# Fitting two helices to a MerR family transcriptional regulator

How does a binder grip a surface where prolines, small side chains and exposed backbone lie between charged residues? This site on a MerR family transcriptional regulator from Actinomycetes poses that problem: nonpolar surface has to be covered without stranding polar groups away from water.

The target sequence, which may be one domain of the protein: MTDHSIGAFSALSRISIRMLRHYDEHGLLKPASVDPDTGYRRYSDAQLADALRIRRLRDVGFSVSAIGAVTATDEEDSYRRALILQHEALQHELRATEERIALLHQLLNSKGSTMDAITVSRATLPASTVVSLRGTIPAYDREGLLWQQFMPEVARQNLTPAGPGGAIEHDGEYRESEVDISVWVPVVAGSTASAPLEVFHLPAQEAVVARVVGPYALITEAHGRIAEFARAEGLTLAAGGPDAPVEQRNRNRYLSDPGAGSEHVTEVIVALAAC

The starting minibinder, 69 residues long: SRAEEILEEFRESQRQAMEQYKKALEENKDGGPASQAKAPQAALKFMRNFNRSWRNLQRQLEELEEAAQ

Backbone model:
Amino acid sequence: MTDHSIGAFSALSRISIRMLRHYDEHGLLKPASVDPDTGYRRYSDAQLADALRIRRLRDVGFSVSAIGAVTATDEEDSYRRALILQHEALQHELRATEERIALLHQLLNSKGSTMDAITVSRATLPASTVVSLRGTIPAYDREGLLWQQFMPEVARQNLTPAGPGGAIEHDGEYRESEVDISVWVPVVAGSTASAPLEVFHLPAQEAVVARVVGPYALITEAHGRIAEFARAEGLTLAAGGPDAPVEQRNRNRYLSDPGAGSEHVTEVIVALAAC
Amino acid sequence: SRAEEILEEFRESQRQAMEQYKKALEENKDGGPASQAKAPQAALKFMRNFNRSWRNLQRQLEELEEAAQ
């Protein structure tokens, strides 16, 4: 068995001495032994495979602590699950960055382009039957977590969307975390579903609708424009919140391609107060 | 009526698209990491195609109503 100094092992593994010390300190990769004559860290050839595995996980964005958790078990299924979760995390970061770039482009464009991005009107919404999945998500931009659960379950229960879907916000206030959301699609009247899905009826109703063309970040501005419109027209908006009927809660309807590479078209819908 | 025929054709095409999506879900469950990562993409593909088809449906119904005027 060939022992190496930390410097020699650094050259072989292509991991800096600083990072090898860091991995030792955090228990991720400890020296095979400490030389009894010199007191220096000694690494073995057998550790090169472990070092290269750590480097590969670092290269795809695992933190030191996450690598520790993944390598603490030798279960193949746990390792594969960690890779899948990291892939999903990186795709989420990519989509979030693309949204920021799109918003930046809107801010850089002329005011005429920004003024055309949001149009507000009063509308009569038709009655519909919807299937939904309700859940708590970490933040509004994590709605995809519910869609990832929802769409396979809609398919499993043999339901077919009858129109564009959306989201319903159940909180009575803007939240920075633990957001209570339903995702939904319309279905044919009379459709039924079993847990975890819920079917409910949205009655015909009056609402103020903002059609938003652009990044989802514009939805906040759309709410301001809806409030301005309602004030100017003498209309009273429904308060919403968890104690209101579901049809009086704020919702979005998504009319465009989801995901990166497309300009979004979103309807932001705020019901008018009953009576 | 022609409008009812157009709607039923749309509904049938979307039922068929849902079956294709379900098939993609089953195929992805048994694959390796790269194949399993395709499940969210399959949902996005279905939703994208649905929204495009729905917009085309609305245009068809609108044209039919204009022609009747």
């Amino acid at each position: 068995m060939t022992d190496h100094s930390i410097g020699a092992f650094s050259a072989l593994s292509r991991i800096s001495i600083r990072m090898l010390r860091h991995y030792d300190e955090h228990g991720l990769l400890k020296p095979a032994s400490v030389d009894p004559d010199t007191g220096y860290r000694r690494y073995s050839d057998a550790q090169l495979a472990d070092a290269l595995r750590i480097r590969r996980l670092r290269d795809v964005g695992f933190s030191v602590s996450a690598i520790g958790a993944v390598t603490a078990t030798d279960e193949e299924d746990s390792y594969r699950r960690a890779l899948i979760l990291q892939h999903e995390a990186l795709q989420h970061e990519l989509r979030a960055t693309e949204e920021r770039i799109a918003l930046l482009h809107q801010l850089l464009n002329s005011k005429g382009s920004t003024m055309d991005a949001i149009t507000v009107s009063r509308a009569t919404l038709p009655a519909s039957t919807v299937v939904s999945l309700r859940g708590t998500i970490p933040a509004y931009d994590r709605e995809g977590l519910l869609w990832q659960q929802f769409m396979p379950e809609v398919a499993r229960q043999n339901l077919t969307p009858a129109g564009p879907g959306g989201a319903i916000e159940h909180d009575g206030e803007y939240r920075e975390s633990e957001v209570d959301i339903s995702v939904w699609v319309p279905v044919v009247a009379g459709s039924t579903a079993s847990a975890p899905l819920e079917v409910f009826h949205l009655p015909a109703q009056e609402a103020v609708v903002a059609r938003v063309v652009g990044p989802y970040a514009l939805i906040t501005e759309a709410h301001g424009r809806i409030a301005e419109f309602a004030r100017a027209e003498g209309l009273t908006l429904a308060a919403g919140g968890p104690d209101a009927p579901v049809e009086q809660r704020n919702r979005n309807r998504y009319l465009s391609d989801p995901g990166a590479g497309s300009e979004h078209v979103t309807e932001v819908i705020v019901a008018l107060a009953a009576c | 009526s022609r409008a009812e025929e157009i709607l039923e054709e749309f509904r049938e095409s979307q039922r068929q698209a849902m079956e294709q999506y379900k098939k993609a879900l089953e195929e992805n469950k048994d694959g390796g990491p790269a194949s399993q990562a395709k499940a969210p993409q399959a949902a996005l593909k279905f939703m994208r195609n649905f929204n495009r088809s729905w917009r085309n449906l609305q245009r068809q119904l609108e044209e039919l109503e204009e022609a009747a005027q």

Every structure and binding outcome here is a computational estimate, and none has been measured.

At the start, the binder's first helix lies against the target between Met151 and Pro161. Its second helix reaches from target Arg80, past Trp147, to the loops carrying Pro164 and Asp257. Each candidate makes one or more swaps in the running best and is compared with it.

## The second helix, from His87 to Pro164 of the target

With P40K, predicted binding weakens sharply. Binder Pro40 only grazes target Gln148, and with lysine there the binder cannot be placed reliably. A compact ring becomes a long, positively charged chain, but the contacts do not explain so large a loss. The starting design stays.

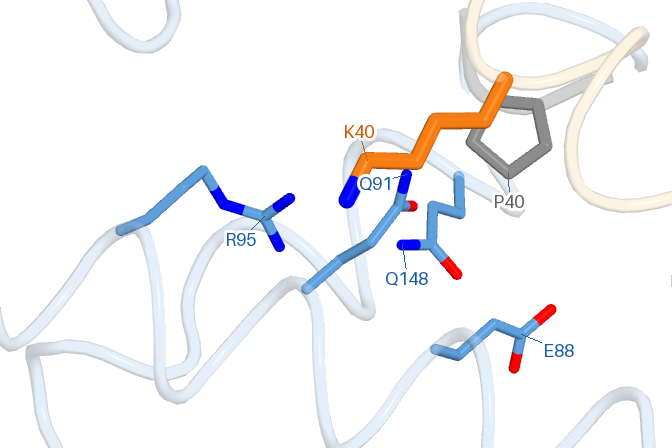
P40K overlaid on the earlier pose near target Glu88, Gln91, Arg95 and Gln148, with the old side chain gray, the new one orange and target residues blue. These views use one predicted model apiece and draw its polar contacts as dashes; the description keeps to bonds found in a majority of the models.

When Q20E/A37I/F50S is applied, contact with the target should strengthen. Binder position 20 has no lasting partner before or after. Ile37 rests against target His87, which alanine hardly reached. Ser50 gives up phenylalanine's contacts with target Pro161, Gly163 and Pro164, while binder Phe10 gains target Ala162 and binder Gln14 hydrogen-bonds to the Pro161 backbone. Removing the ring may let the first helix approach this loop, but no single swap can take the credit. All three carry forward.

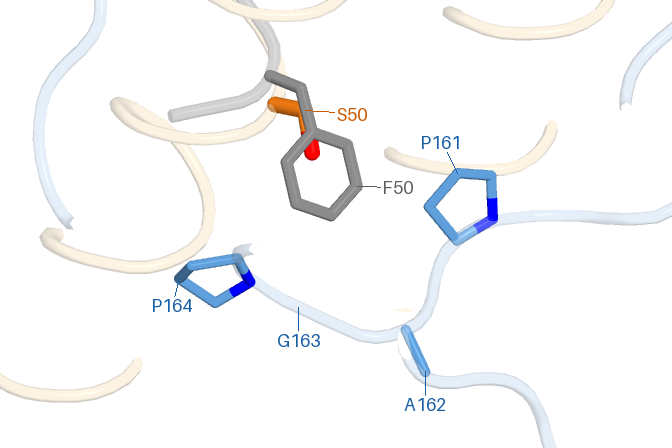
F50S beside target Pro161, Ala162, Gly163 and Pro164.

## Rings on both sides of the interface

What Y21R does, basically, is reduce predicted binding severely. Binder Tyr21 covers target Met151 and Ala155, whereas the arginine candidate has no dependable bound arrangement. A charged group is probably a poor substitute for a broad ring on these nonpolar side chains. Tyrosine stays.

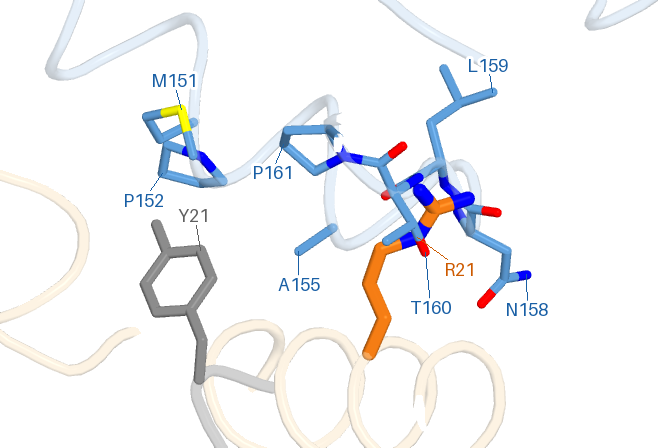
Y21R overlaid on the earlier pose near target Met151, Pro152, Ala155 and Pro161.

With W54H, computed binding falls steeply. Binder Trp54 spans target Gly163, Pro164 and Leu255; with histidine, the binder's placement becomes uncertain. The smaller, more polar ring likely cannot bridge these two loops as tryptophan does, and the swap is dropped.

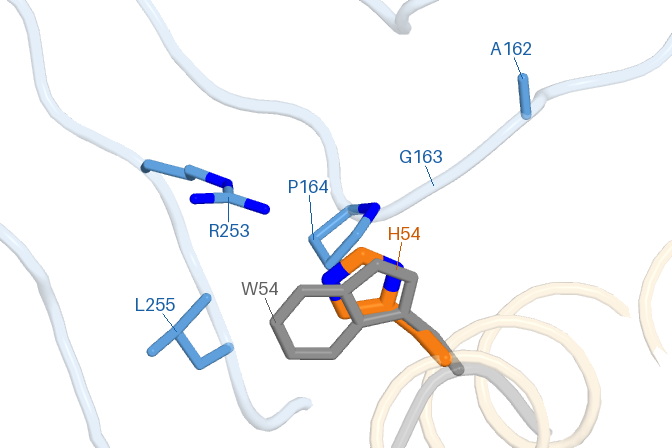
W54H overlaid on the earlier pose near target Gly163, Pro164, Arg253 and Leu255.

When I37H is applied, binding should persist about unchanged. Either side chain at binder position 37 leans on target His87, suggesting that this spot accepts a polar ring as readily as a branched hydrocarbon. The running best keeps isoleucine.

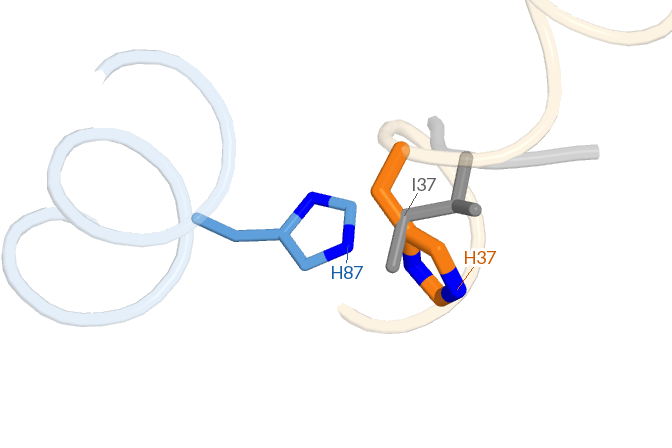
I37H beside target His87.

## Around target Met151 and Pro161

What S13K/M18L/L64A does is greatly reduce expected binding. Binder Ser13 and Leu64 have no regular target partners, while Met18 lies against target Ala155 and Pro161. No trustworthy complex emerges after the swaps. Altered packing at position 18 is a plausible cause, but effects of the other two on the binder's fold cannot be excluded. None is kept.

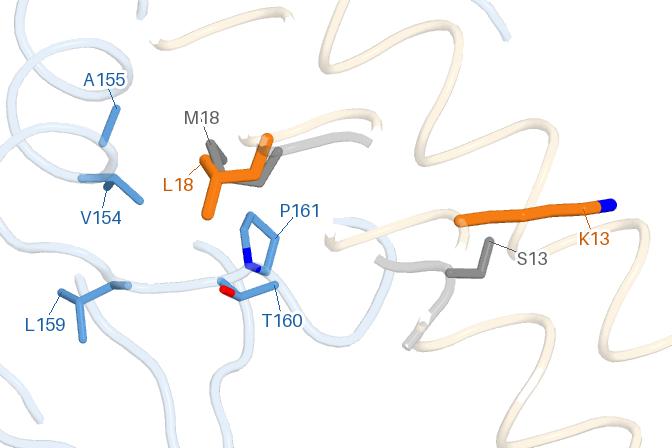
M18L and S13K, with target Val154, Ala155, Leu159, Thr160 and Pro161.

With F46L, modelled binding is much weaker. Binder Phe46 touches both Met151 and Pro161 of the target, and the leucine candidate cannot be positioned with confidence. Leucine is still hydrophobic, but perhaps too short to cover both partners. Phe46 remains.

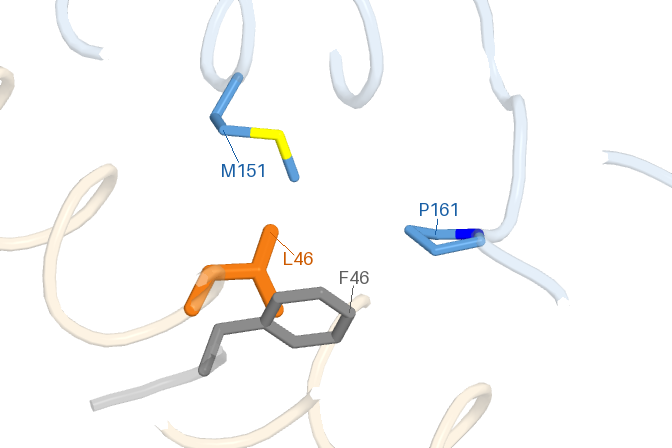
F46L near target Met151 and Pro161.

When F46M is applied instead, the hold on the target should also loosen greatly. Methionine offers more reach and flexibility than leucine, yet it too yields no reliable complex. Together, these candidates suggest that target Met151 and Pro161 need the breadth of a flat ring. Phenylalanine again stays.

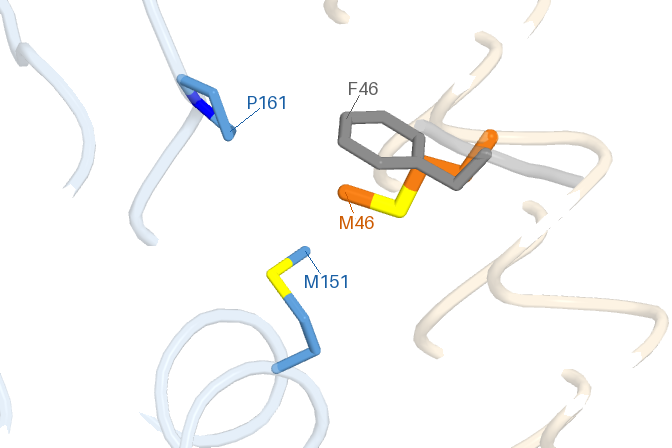
F46M overlaid on the earlier pose near target Met151 and Pro161.

## The first helix and the patch at target Gln148

What E20A does is cut predicted binding drastically. Binder Glu20 makes no persistent target contact, yet alanine leaves the binding mode unresolved. Glutamate might matter to the binder's own charge balance, but the interface contacts offer no explanation. Glu20 is retained.

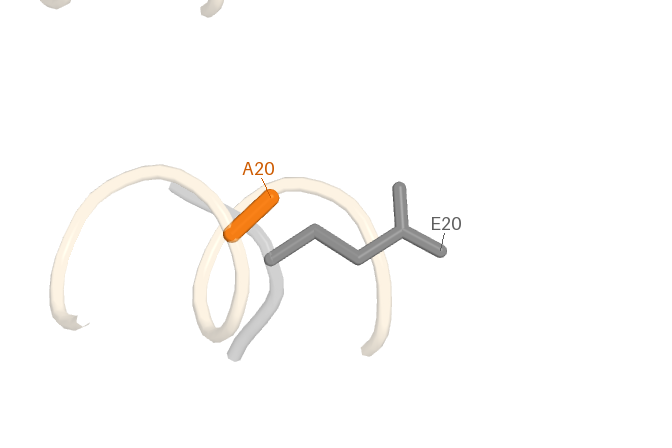
E20A, with no target residue close enough to draw.

With P40K, now made in the design carrying Q20E/A37I/F50S, predicted binding improves. Lysine sits against target Gln148, as proline does in this background. Binder Ile37 moves its contact from target His87 to Ile84, and binder Pro33 also gains Ile84. Replacing proline may let this end of the helix resettle. Since the same swap fares badly in the starting design, its value evidently depends on the surrounding sequence. This candidate becomes the running best.

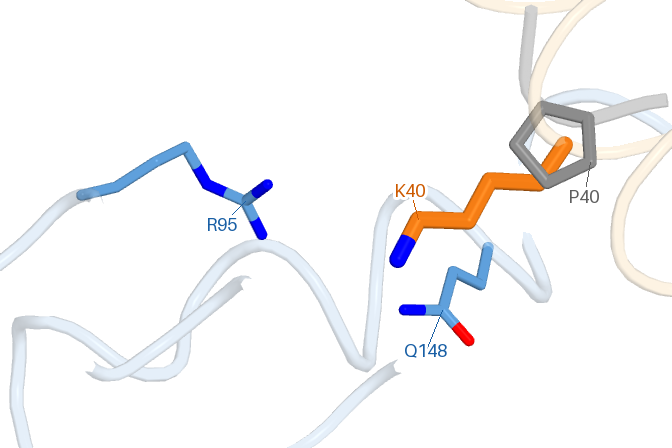
P40K near target Arg95 and Gln148.

When M18L is applied alone, binding should weaken greatly. Binder Met18 reaches target Ala155 and Pro161, while leucine gives no credible docked arrangement. In this background, a branched side chain may fit poorly where flexible methionine lies. The swap is discarded.

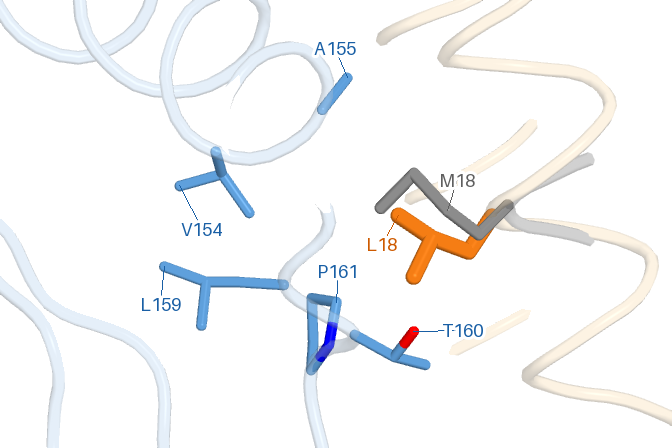
M18L overlaid on the earlier pose near target Val154, Ala155, Thr160 and Pro161.

What A43M does, basically, is boost predicted binding. Binder Ala43 reaches only target Met151, whereas methionine extends to Trp147 and Gln148 too. The longer chain plausibly fills spare room, and its polarizable sulfur suits an aromatic neighbor. Elsewhere, binder Ile37 regains target His87, and binder Met47 loses target Met151. Met43 carries forward.

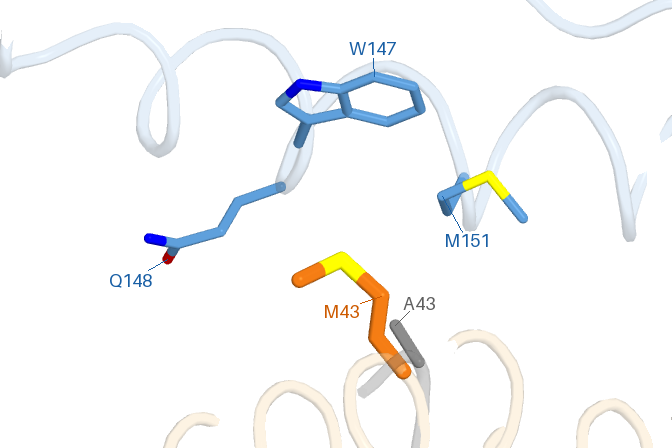
A43M against target Trp147, Gln148 and Met151.

## The first helix along target Ala155 and the following loop

With K22R, computed binding holds roughly steady. Binder Lys22 rests on target Ala155 and hydrogen-bonds to Asn158. Arginine keeps that packing but bonds to the backbone of Ala155 and Leu159 instead. Meanwhile, the running best's salt bridge from binder Lys40 to target Glu88 disappears, as does the contact of binder Trp54 with target Leu255. Gains and losses may cancel, and Lys22 stays.

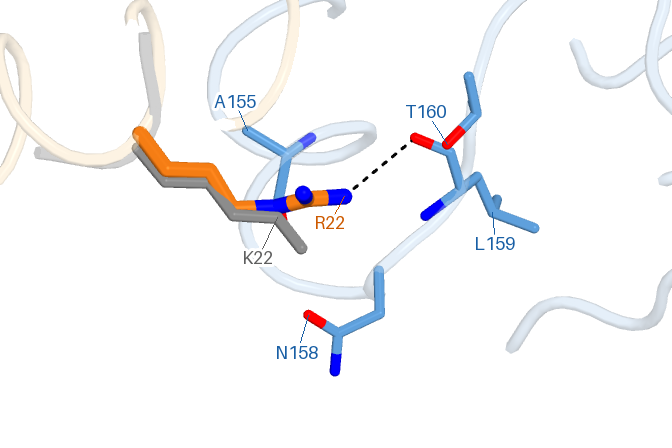
K22R near target Ala155, Asn158, Leu159 and Thr160.

When M18L/D30S/Q36E is applied, binding should remain much the same. Binder Leu18 keeps target Ala155 but trades Pro161 for Asn158 and Thr160. Position 30, in the binder's loop, has no stable partner either way. Binder Gln36 brushes target Arg81 and Ile84, and glutamate brushes only Ile84.

Binder Gln14, Tyr21 and Met47 gain contacts with target Thr160, Pro152 and Met151, respectively, while binder Trp54 and Arg55 let go of target Leu255. The interface seems to shift without net benefit, and these swaps are not kept.

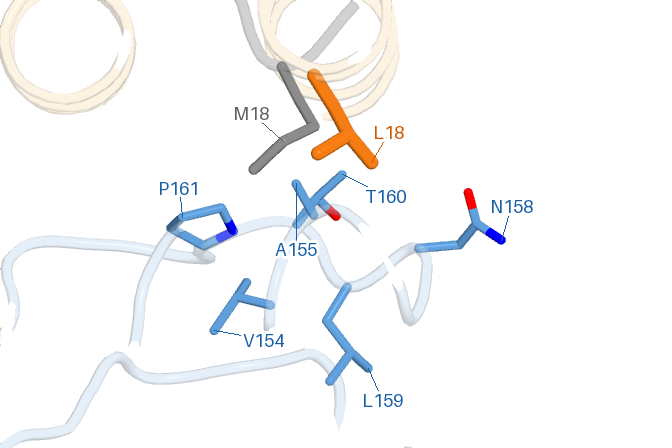
M18L near target Ala155, Asn158, Thr160 and Pro161.

What Y21M does is lower expected binding by a wide margin. Methionine keeps tyrosine's contact with target Met151 but misses Ala155, and binder Leu44 loses target Pro258. Since both arginine and uncharged methionine fare badly here, the ring's shape probably matters beyond simply avoiding charge. Tyr21 remains.

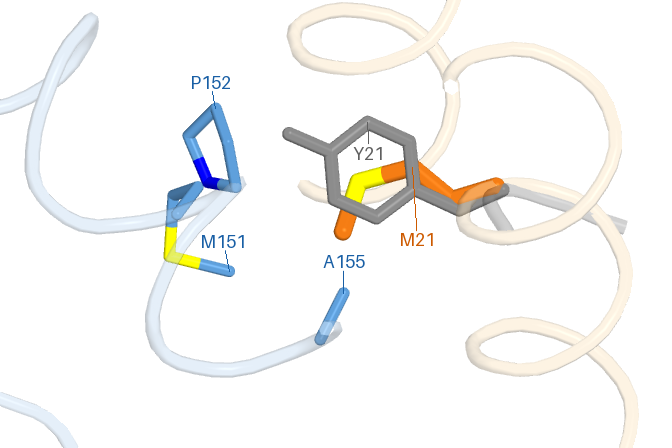
Y21M beside target Met151, Pro152 and Ala155.

With M18L alone, now in the presence of Met43, predicted binding holds about level. Leucine again keeps target Ala155 and exchanges Pro161 for Asn158 and Thr160, with the same gains at binder Gln14, Tyr21 and Met47. However, binder Met43 loses target Trp147, and binder Trp54 loses target Arg253 and Leu255. Only A43M separates this candidate from the earlier lone M18L, so Met43 appears to make leucine tolerable, perhaps by steadying the complex. The running best keeps Met18.

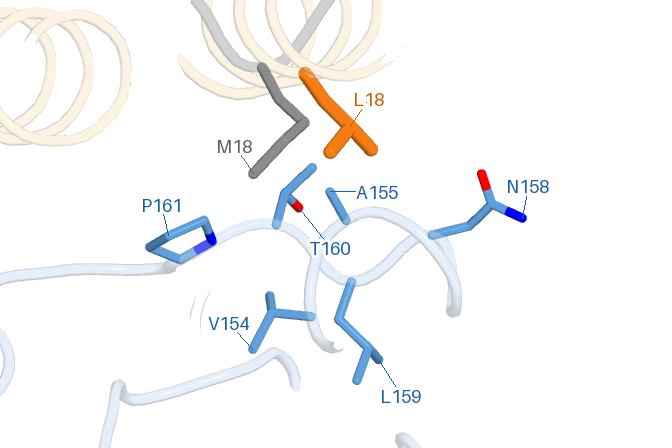
M18L with target Val154, Ala155 and Asn158 through Pro161.

When R11Q is applied, affinity should stay roughly as it is. Neither residue at binder position 11 engages the target consistently, so the charge seems dispensable. Binder Ile37 loses target His87, a distant change with no evident cause. The swap is not adopted.

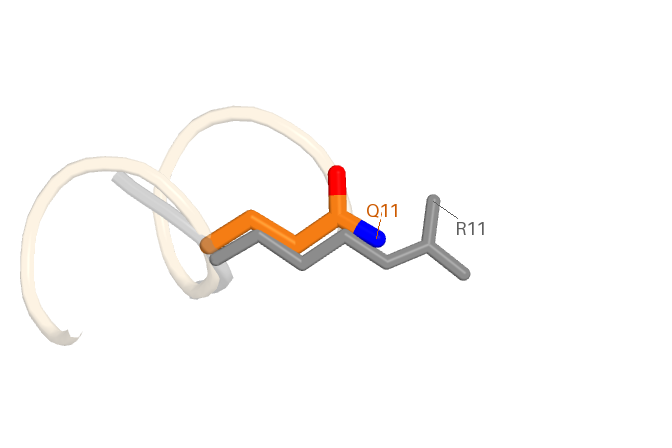
R11Q, with no target residue near enough to show.

## The whole interface

The best design overall carries Q20E/A37I/P40K/A43M/F50S. It is predicted to bind far better than the start, and its interface is modelled with confidence.

Its sequence: SRAEEILEEFRESQRQAMEEYKKALEENKDGGPASQIKAKQAMLKFMRNSNRSWRNLQRQLEELEEAAQ

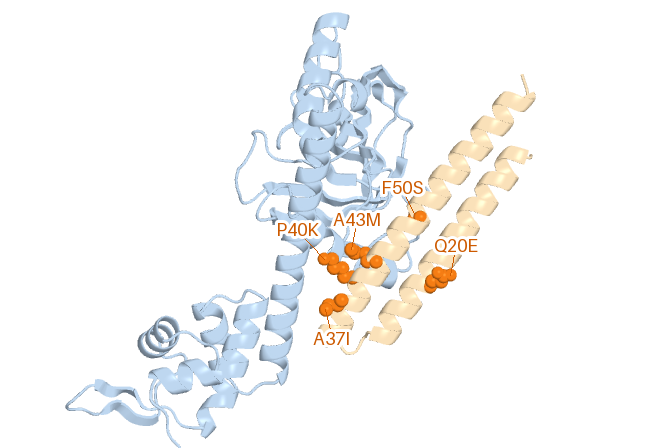
The final complex, with the target pale blue, the binder pale orange and the side chains that differ from the start as orange spheres.

The predictions favor broad aromatic side chains at three binder positions: Tyr21 on target Met151 and Ala155, Phe46 on target Met151 and Pro161, and Trp54 across the target's Pro164 and Leu255 loops. They also favor a long, flexible nonpolar residue at position 43, reaching target Trp147, Gln148 and Met151. Methionine is the safer choice at 18, where leucine is tolerated only in candidates with Met43.

Polar contacts border this modelled core. Binder Gln14, Asn51 and Arg55 hydrogen-bond to target backbone, and Arg55 also pairs with target Asp257. Binder Lys40 pairs with target Glu88 despite the nearby positive charge of Arg95, but it helps only after Glu20, Ile37 and Ser50 have arrived as a group. Position 22 accepts lysine or arginine, and position 37 isoleucine or histidine.

The predictions argue against shrinking the three aromatic anchors or replacing them with chains, against alanine at position 20, and against assuming that a swap behaves alike in every background.